The starting design was a nanobody (VHH) modelled against a Rhabditida protein containing the DB domain, a domain of unknown function. It lay against the target's helices and a neighbouring loop, using both its CDRs and its framework.

Target sequence: MKCCKERNVDVKCESRCNFDILSRRVLMAMFIGSDPCPQNHGRDLMLCAAQKLDHTACCKLKGVSRTAAGEKCLGFCRMTVDNRFQIDLSMLPCWAVLNDIKDCFKEEIILKVS

Starting nanobody: QVQLVESGGGSVQAGGSLRLSCAASGVISSLNHMGWFRQAPGKQREFVAAIDLKDGTTYYADSVKGRFTITRDNAKNTMYLQMDSLKPEDTAVYYCNAQRPQPFGFPKSYWGQGTQVTVSS

Computed backbone of the complex, before any changes:
């Protein structure tokens, strides 16, 4: 929430300012433009979900590249402010590993609190 | 800036076949994917098939793999969906989709008006 407010996301996007963005339903809705949150806020939402950090090491350990999309799925793990990751239909197999990616984002939060 | 016109829908008995067409016009040179989605009454629009416009790679939803084939005629800027072994659950409005990449994040999507496919038992 705090991250998304700092980036001035549309009010329709505020409910996605957590790991909700990494659900199959929400990603598909945003991907096709049917979600109330405008597609142009996708960068801000992904950056905030990943806490602007690179989680690639964790994602590799969880086998995120095991899908038919291969290493393309690691782009979801590498959400830094200088990231130019473009999402397209070739990444649909990555939805099979969304929970692993979410786990990597959650592990960073746990470490910071601990 | 992109116009998509679907055709080829209609009614068919289960086990039959249909071929959908989608003609693209307008500012199409920067598109990177085209595909088909479908929406049955009361349900969310769902992915069916897509093709990468640069390298020709195809993608299919599990529910249609082995039955549907997506192809493209580059000369006509037209994409096709061959639907074989049709089932009543394939009944839906089928939408053509085209996508333009954005600097990062989600692509810009363009949609056709849809074509009805009805499969009777």
């Amino acid at each position: 929430m705090k991250c998304c407010k700092e980036r001035n996301v549309d009010v329709k996007c505020e409910s996605r300012c957590n790991f909700d963005i990494l659900s199959r339903r929400v990603l598909m809705a945003m991907f096709i433009g049917s979600d109330p949150c405008p597609q142009n806020h996708g960068r801000d939402l992904m950056l905030c979900a990943a806490q602007k950090l690179d989680h690639t090491a964790c994602c590799k350990l969880k086998g995120v590249s095991r899908t038919a999309a291969g290493e393309k799925c690691l782009g979801f793990c590498r959400m830094t402010v200088d990231n130019r990751f473009q999402i397209d239909l070739s990444m649909l197999p990555c939805w099979a590993v969304l929970n692993d990616i979410k786990d990597c984002f959650k592990e960073e939060i746990i470490l910071k609190v601990s | 800036q992109v116009q998509l016109v679907e055709s080829g829908g209609g009614s068919v008995q289960a086990g039959g076949s249909l071929r959908l067409s989608c003609a693209a016009s307008g500012v199409i040179s920067s598109l990177n994917h085209m595909g088909w989605f479908r929406q049955a009454p009361g349900k969310q629009r769902e992915f069916v098939a897509a093709i990468d416009l640069k390298d020709g790679t195809t993608y299919y939803a599990d529910s249609v793999k082995g039955r549907f084939t997506i192809t493209r005629d580059n000369a006509k800027n037209t994409m096709y969906l061959q639907m074989d072994s049709l089932k009543p659950e394939d009944t839906a409005v089928y939408y053509c989709n085209a996508q333009r990449p954005q600097p990062f994040g989600f692509p810009k999507s363009y949609w056709g008006q849809g074509t009805q496919v009805t499969v009777s038992s």

Numbering runs sequentially along each chain, without an antibody scheme. The binder's CDR3 reached between the target's Phe31, Gln39 and Ile87. Its framework covered the target's Met28, Ile32 and Leu92, while CDR1 and CDR2 met the stretch from Asp88 to Ser90. All structures and binding effects here were computed, and none was measured. Each step altered the parent, meaning the best design up to that point.

## Step 1: Y59Q

The binder's Tyr59, in CDR2, rested against the target's Ser90. Replacing it with glutamine left predicted binding about the same. Gln59 kept that contact and hydrogen-bonded to the backbone of the target's Leu89, perhaps offsetting the loss of the ring. The parent stayed.

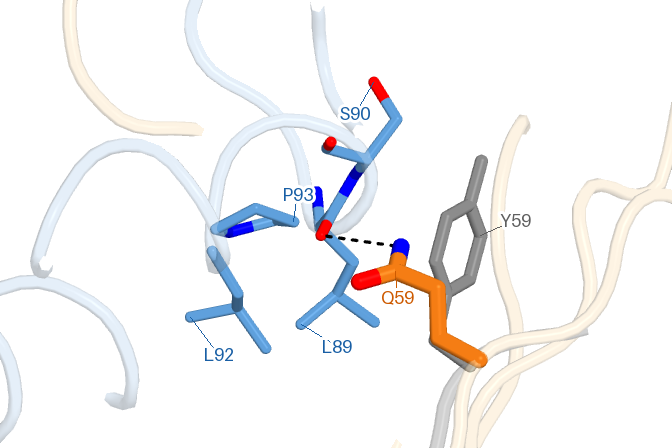
Y59Q near the target's Leu89 and Ser90, with the old side chain gray, the new one orange and target residues blue. Throughout, dashed lines are the polar contacts of just the one model drawn; the description keeps to bonds found in a majority of the models.

## Step 2: P101T and P103R

These CDR3 prolines only grazed the target, Pro101 at Gln86 and Pro103 at Arg84 and Gln86. The predicted effect was neutral, and neither replacement was kept. Thr101 packed against Gln86, but Arg103 brought a positive charge near the target's Arg84, so a gain and a penalty may have cancelled.

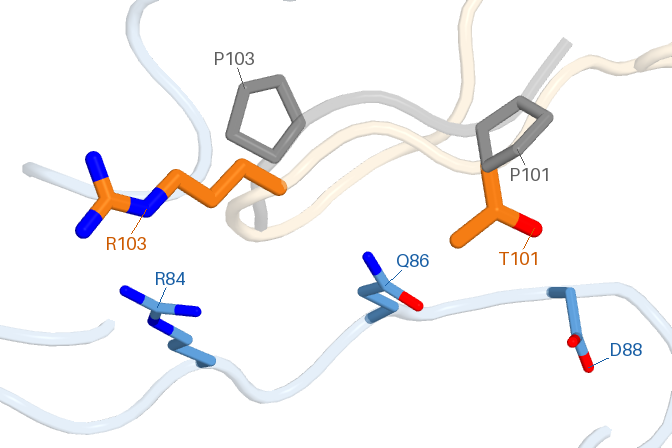
P101T and P103R beside the target's Arg84, Gln86 and Asp88.

## Step 3: F104N

In CDR3, Phe104 lay against the target's Arg43 and Arg84. Asparagine made no appreciable difference to predicted binding and was dropped. It hydrogen-bonded to the target's Asp44, and the binder's Ser109 bonded to Gln39, while backbone bonds to the target's Gln86 and Ile87 disappeared. The loop apparently exchanged one set of interactions for another.

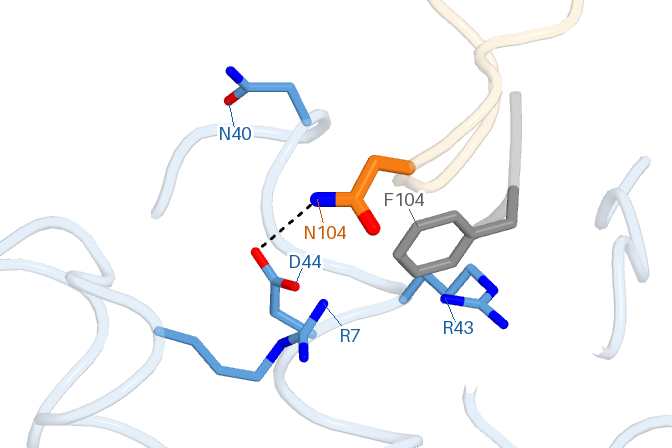
F104N near the target's Asn40, Arg43 and Asp44, with the old binder laid onto the new pose.

## Step 4: Y59I

The binder's Tyr59, which touched the target's Ser90, became isoleucine. Predicted binding held steady, so the parent remained. Ile59 also packed on Ser90. With aromatic, polar and aliphatic residues performing alike, this position seemed undemanding.

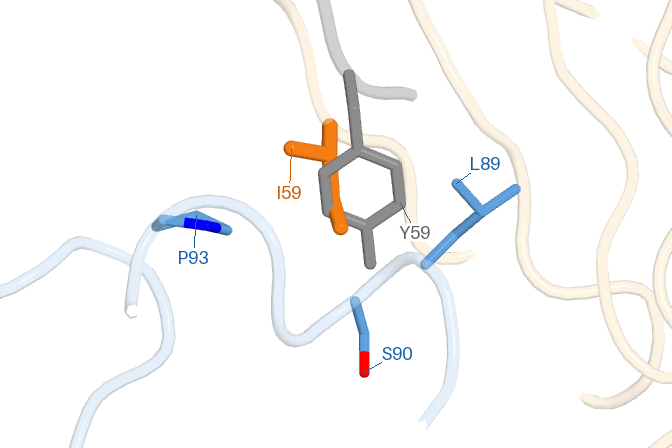
Y59I beside the target's Leu89, Ser90 and Pro93.

## Step 5: G105F

Gly105, in CDR3, made backbone hydrogen bonds with the target's Phe85 and Ile87. Phenylalanine here was predicted to boost binding, and this design became the parent. The ring settled among the target's Gly42, Arg43, Met46, Phe76, Phe85 and Ile87, and the backbone bond to Ile87 survived. It probably filled a largely hydrophobic pocket that glycine had left empty.

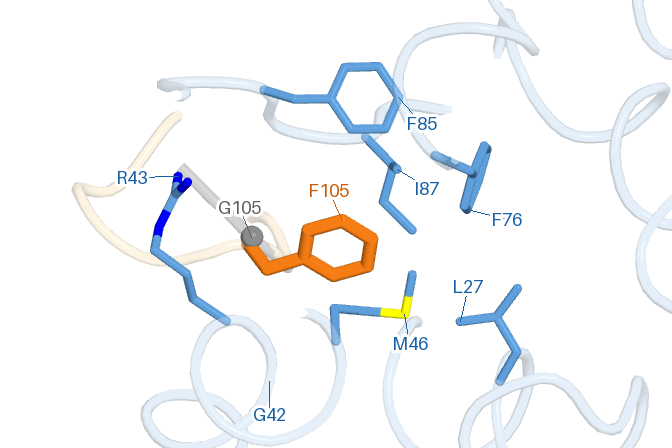
G105F among the target's Gly42, Arg43, Met46, Phe76, Phe85 and Ile87.

## Step 6: H33F and F104S

The binder's His33, in CDR1, contacted the target's Asp88 and Leu89. Its Phe104 now touched Asn40 and bonded through its backbone to Gln86. Together the replacements had a positive predicted effect, and both were carried forward. Phe33 extended its contact to the target's Ser90, while Ser104 kept only the backbone bond. A less polar ring may have suited Leu89, though the pair's contributions could not be separated.

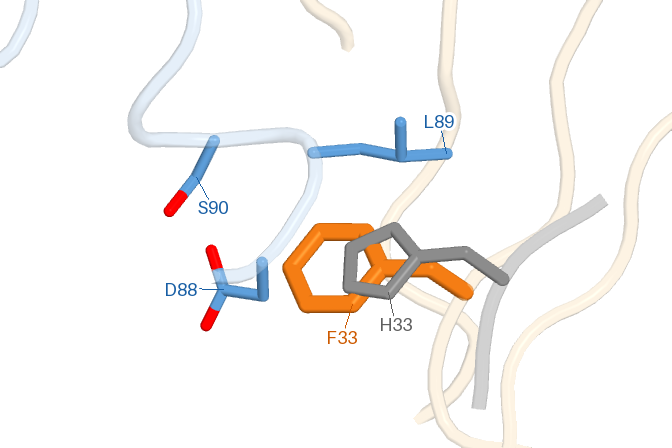
H33F against the target's Asp88, Leu89 and Ser90.

## Step 7: S104Y and F105G

The parent's Ser104 bonded to the backbone-facing Gln86 of the target, and its Phe105 occupied the pocket, now also touching the target's Met79. This pair was predicted to diminish binding and was discarded. Tyr104 lay on the target's Arg43 and Arg84, and Gly105 made only backbone bonds. The new ring apparently could not compensate for an emptied pocket.

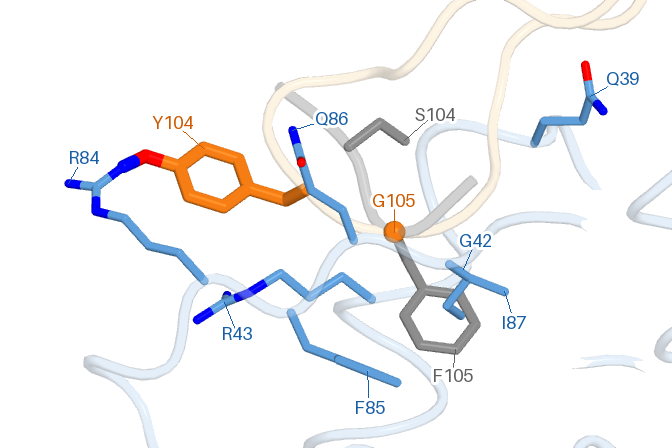
S104Y and F105G near the target's Arg43, Arg84, Phe85 and Ile87.

## Step 8: F105R and P107D

Besides the pocket residue Phe105, this step replaced CDR3's Pro107, which contacted the target's Phe31, Gln86 and Ile87. The predicted effect was strongly negative, leaving the parent in place. No reliable binding pose emerged. Burying charges against hydrophobic surfaces is costly, which offered a plausible explanation.

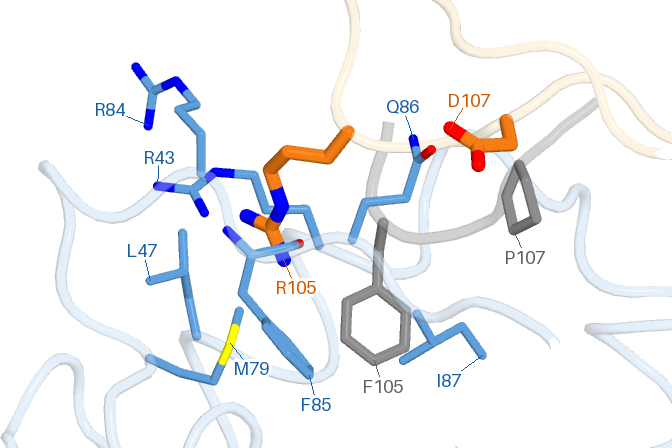
F105R and P107D near the target's Arg43, Met79 and Ile87, with the variant laid onto the earlier design's pose.

## Step 9: F33L

The binder's Phe33 spanned the target's Asp88, Leu89 and Ser90. Leucine was predicted to diminish binding and was not retained. It touched only Asp88, suggesting that a branched side chain covered this stretch less well than a flat ring.

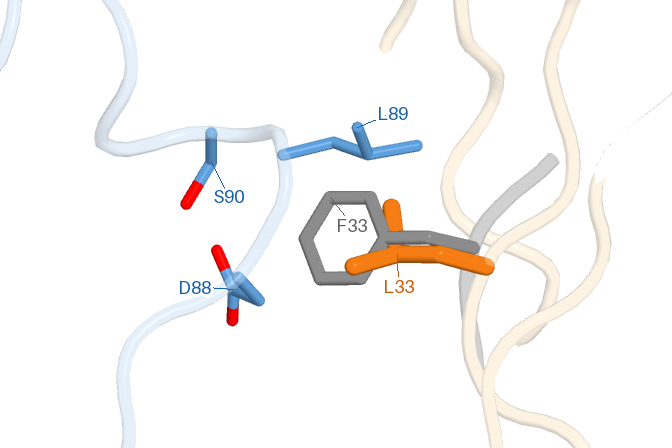
F33L beside the target's Asp88, Leu89 and Ser90.

## Step 10: F33Y

The same ring, lying over the target's Asp88 to Ser90, received a hydroxyl group. The predicted effect was negative, so phenylalanine stayed. Tyr33 preserved the packing and added a hydrogen bond to Ser90, while the binder's Phe106 lost the target's Leu27. The local contacts did not explain the decline, although stripping water from a hydroxyl can cost more than its bond returns.

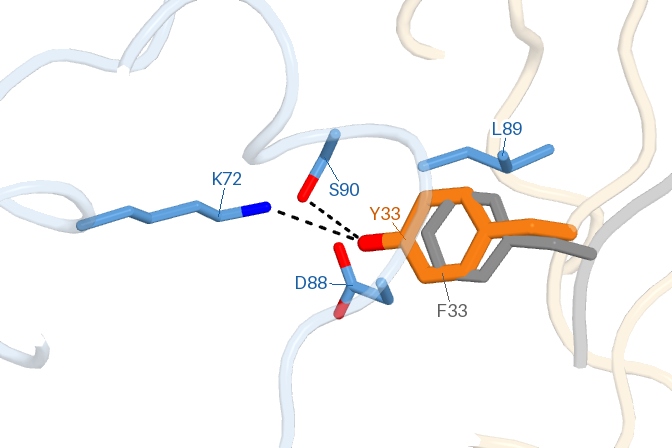
F33Y near the target's Lys72, Asp88, Leu89 and Ser90.

## Step 11: F106L

Phe106, in CDR3, nestled among the target's Leu27, Met30, Phe31, Gln39, Gly42 and Ile87. Leucine was predicted to diminish binding sharply, and the parent stood. Leu106 no longer reached Leu27 or Gly42. Hydrophobicity alone seemed insufficient, and the site probably needed the ring's size and shape.

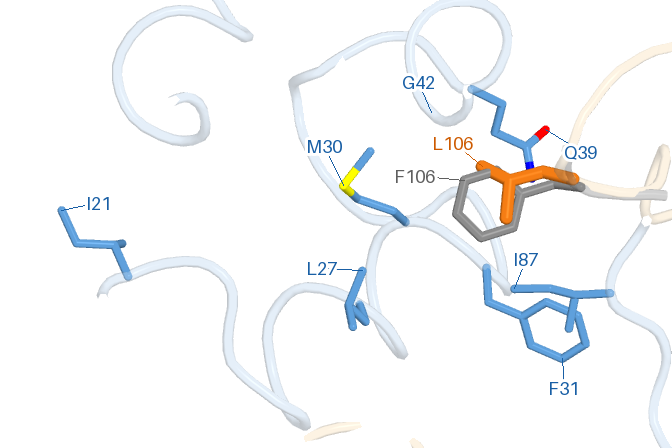
F106L among the target's Leu27, Met30, Phe31, Gly42 and Ile87.

## Step 12: F105W and P107W

Tryptophan replaced both the binder's Phe105, in the pocket, and its Pro107, against the target's Phe31, Gln86 and Ile87. A large negative effect was predicted, and the variant was set aside. It could not be placed on the target with confidence. Such bulky rings may have overcrowded the site, but either could have been responsible.

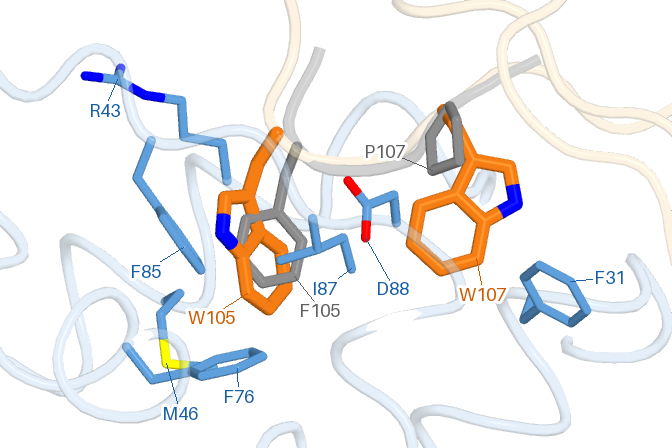
F105W and P107W near the target's Phe31, Met46, Phe76 and Ile87.

## Step 13: F33N, F105V and S109V

In the parent, Phe33 covered the target's Asp88 to Ser90, Phe105 filled the pocket, and CDR3's Ser109 merely brushed the target's Phe31. The combination was predicted to diminish binding and went no further. Asn33 touched only Leu89, and Val105 fell short of the target's Met46, Phe76, Met79 and Phe85. Val109 gained the target's Ile32, but the lost packing probably mattered more.

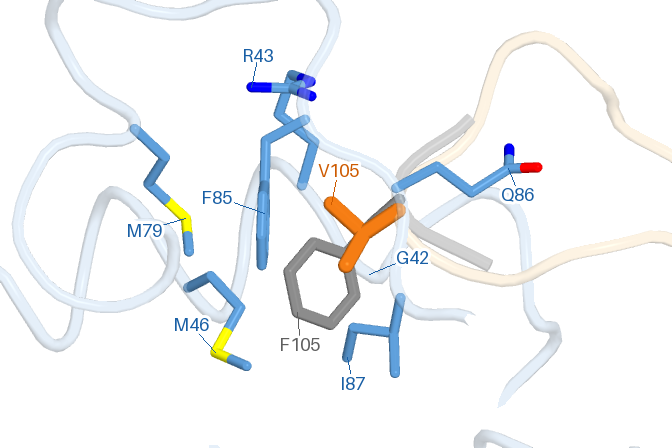
F105V near the target's Gly42, Arg43, Met79, Phe85 and Ile87.

## Step 14: Q102H, F106I and P107V

The binder's Gln102 bonded through its backbone to the target's Gln86, while Phe106 and Pro107 both packed on Phe31 and Ile87. Here the predicted effect was severely negative, and nothing was kept. With no dependable pose, the cause remained uncertain. Losing the ring at 106 was a likely contributor, given step 11.

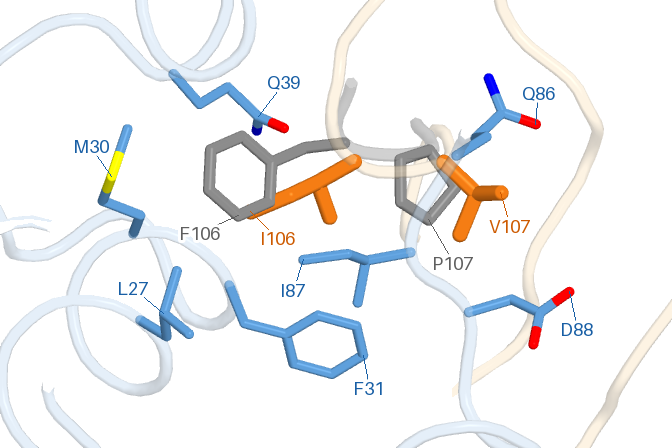
F106I and P107V near the target's Leu27, Met30, Phe31 and Ile87.

## Step 15: K54G and F105G

Lys54, in CDR2, had no lasting target contact, whereas Phe105 sat in the pocket. The two glycines were predicted to diminish binding greatly, so the parent remained. Gly54 made no stable contact either, and Gly105 retained only its backbone bond to the target's Ile87. The vacant pocket was the likeliest cause, though added flexibility in CDR2 may have contributed.

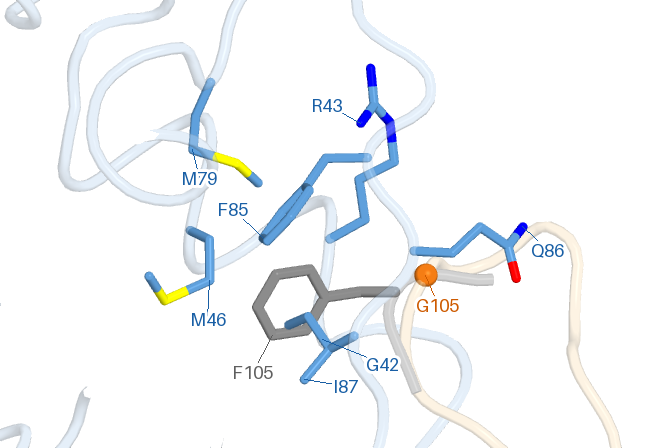
F105G beside the target's Met46, Met79, Phe85 and Ile87.

## Step 16: Q99S

Gln99, near the start of CDR3, pressed against the target's Phe31 and Leu89. Serine was predicted to boost binding, giving a new parent. Ser99 only skimmed Leu89, while the binder's Trp111 gained contact with Phe31. Removing a long polar side chain from between hydrophobic residues may have helped, although the contacts alone did not establish this.

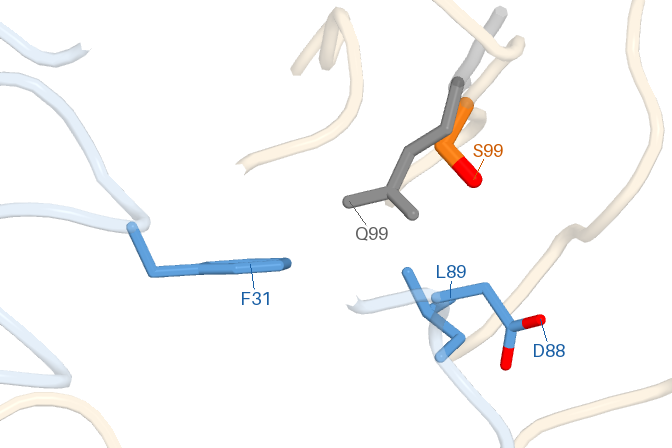
Q99S near the target's Phe31, Asp88 and Leu89.

## Step 17: A50V, P103R and F105I

The binder's Ala50, in CDR2, touched the target's Leu89, Pro103 had no persistent contact, and Phe105 held the pocket. The predicted effect was positive, and all were kept. Val50 stayed on Leu89, and Arg103 found no steady partner. Ile105 packed on the target's Gly42, Arg43, Met79, Phe85 and Ile87, giving up Met46 and Phe76. The binder's Gln102 and Ser104 gained hydrogen bonds to the target's Gln39. A better-seated loop or fuller packing on Leu89 could explain the gain, but no single replacement could be credited.

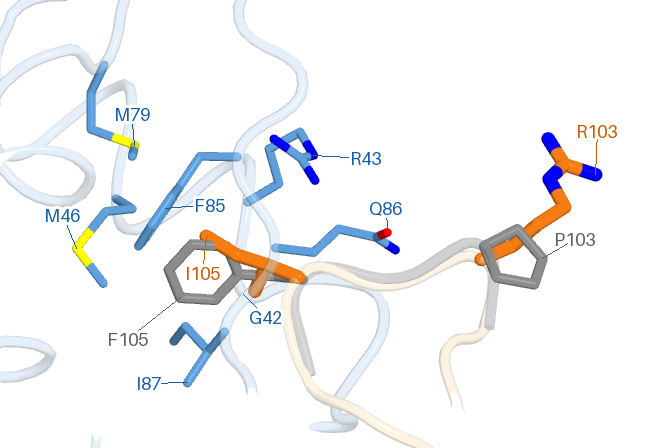
F105I and P103R near the target's Arg43, Met79, Phe85 and Ile87.

## What the predictions favored

Step 17 gave the best design, predicted to bind far better than the start, with a confidently modelled interface. It carried H33F, A50V, Q99S, P103R, F104S and G105I.

Final nanobody: QVQLVESGGGSVQAGGSLRLSCAASGVISSLNFMGWFRQAPGKQREFVAVIDLKDGTTYYADSVKGRFTITRDNAKNTMYLQMDSLKPEDTAVYYCNASRPQRSIFPKSYWGQGTQVTVSS

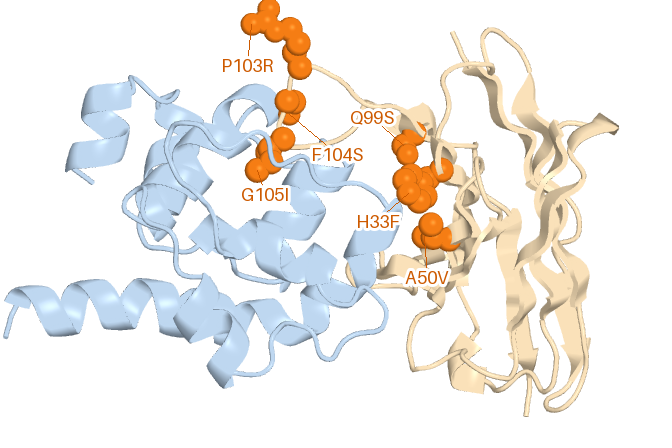
The final complex, with the target pale blue, the binder pale orange and side chains that differ from the start shown as orange spheres.

CDR3 carried the core of the modelled interface. The predictions favored phenylalanine at binder position 106, against the target's Leu27, Met30 and Phe31, and a substantial hydrophobic residue, phenylalanine or isoleucine, at 105, beside the target's Met79, Phe85 and Ile87. They also favored phenylalanine at 33 over leucine or tyrosine, and a small serine at 99 over glutamine. Binder positions 59, 103 and 104 appeared tolerant, while the untested framework contacts covered the target's Ile32 and Leu92.

The choices to avoid were shrinking the binder's Phe106 and emptying the pocket at 105. Charged or tryptophan pairs at 105 and 107 also fared badly, and every variant lacking Pro107 had much weaker predicted binding, though that proline was never replaced alone. Overall, the predictions favored well-fitted hydrophobic side chains over extra hydrogen bonds.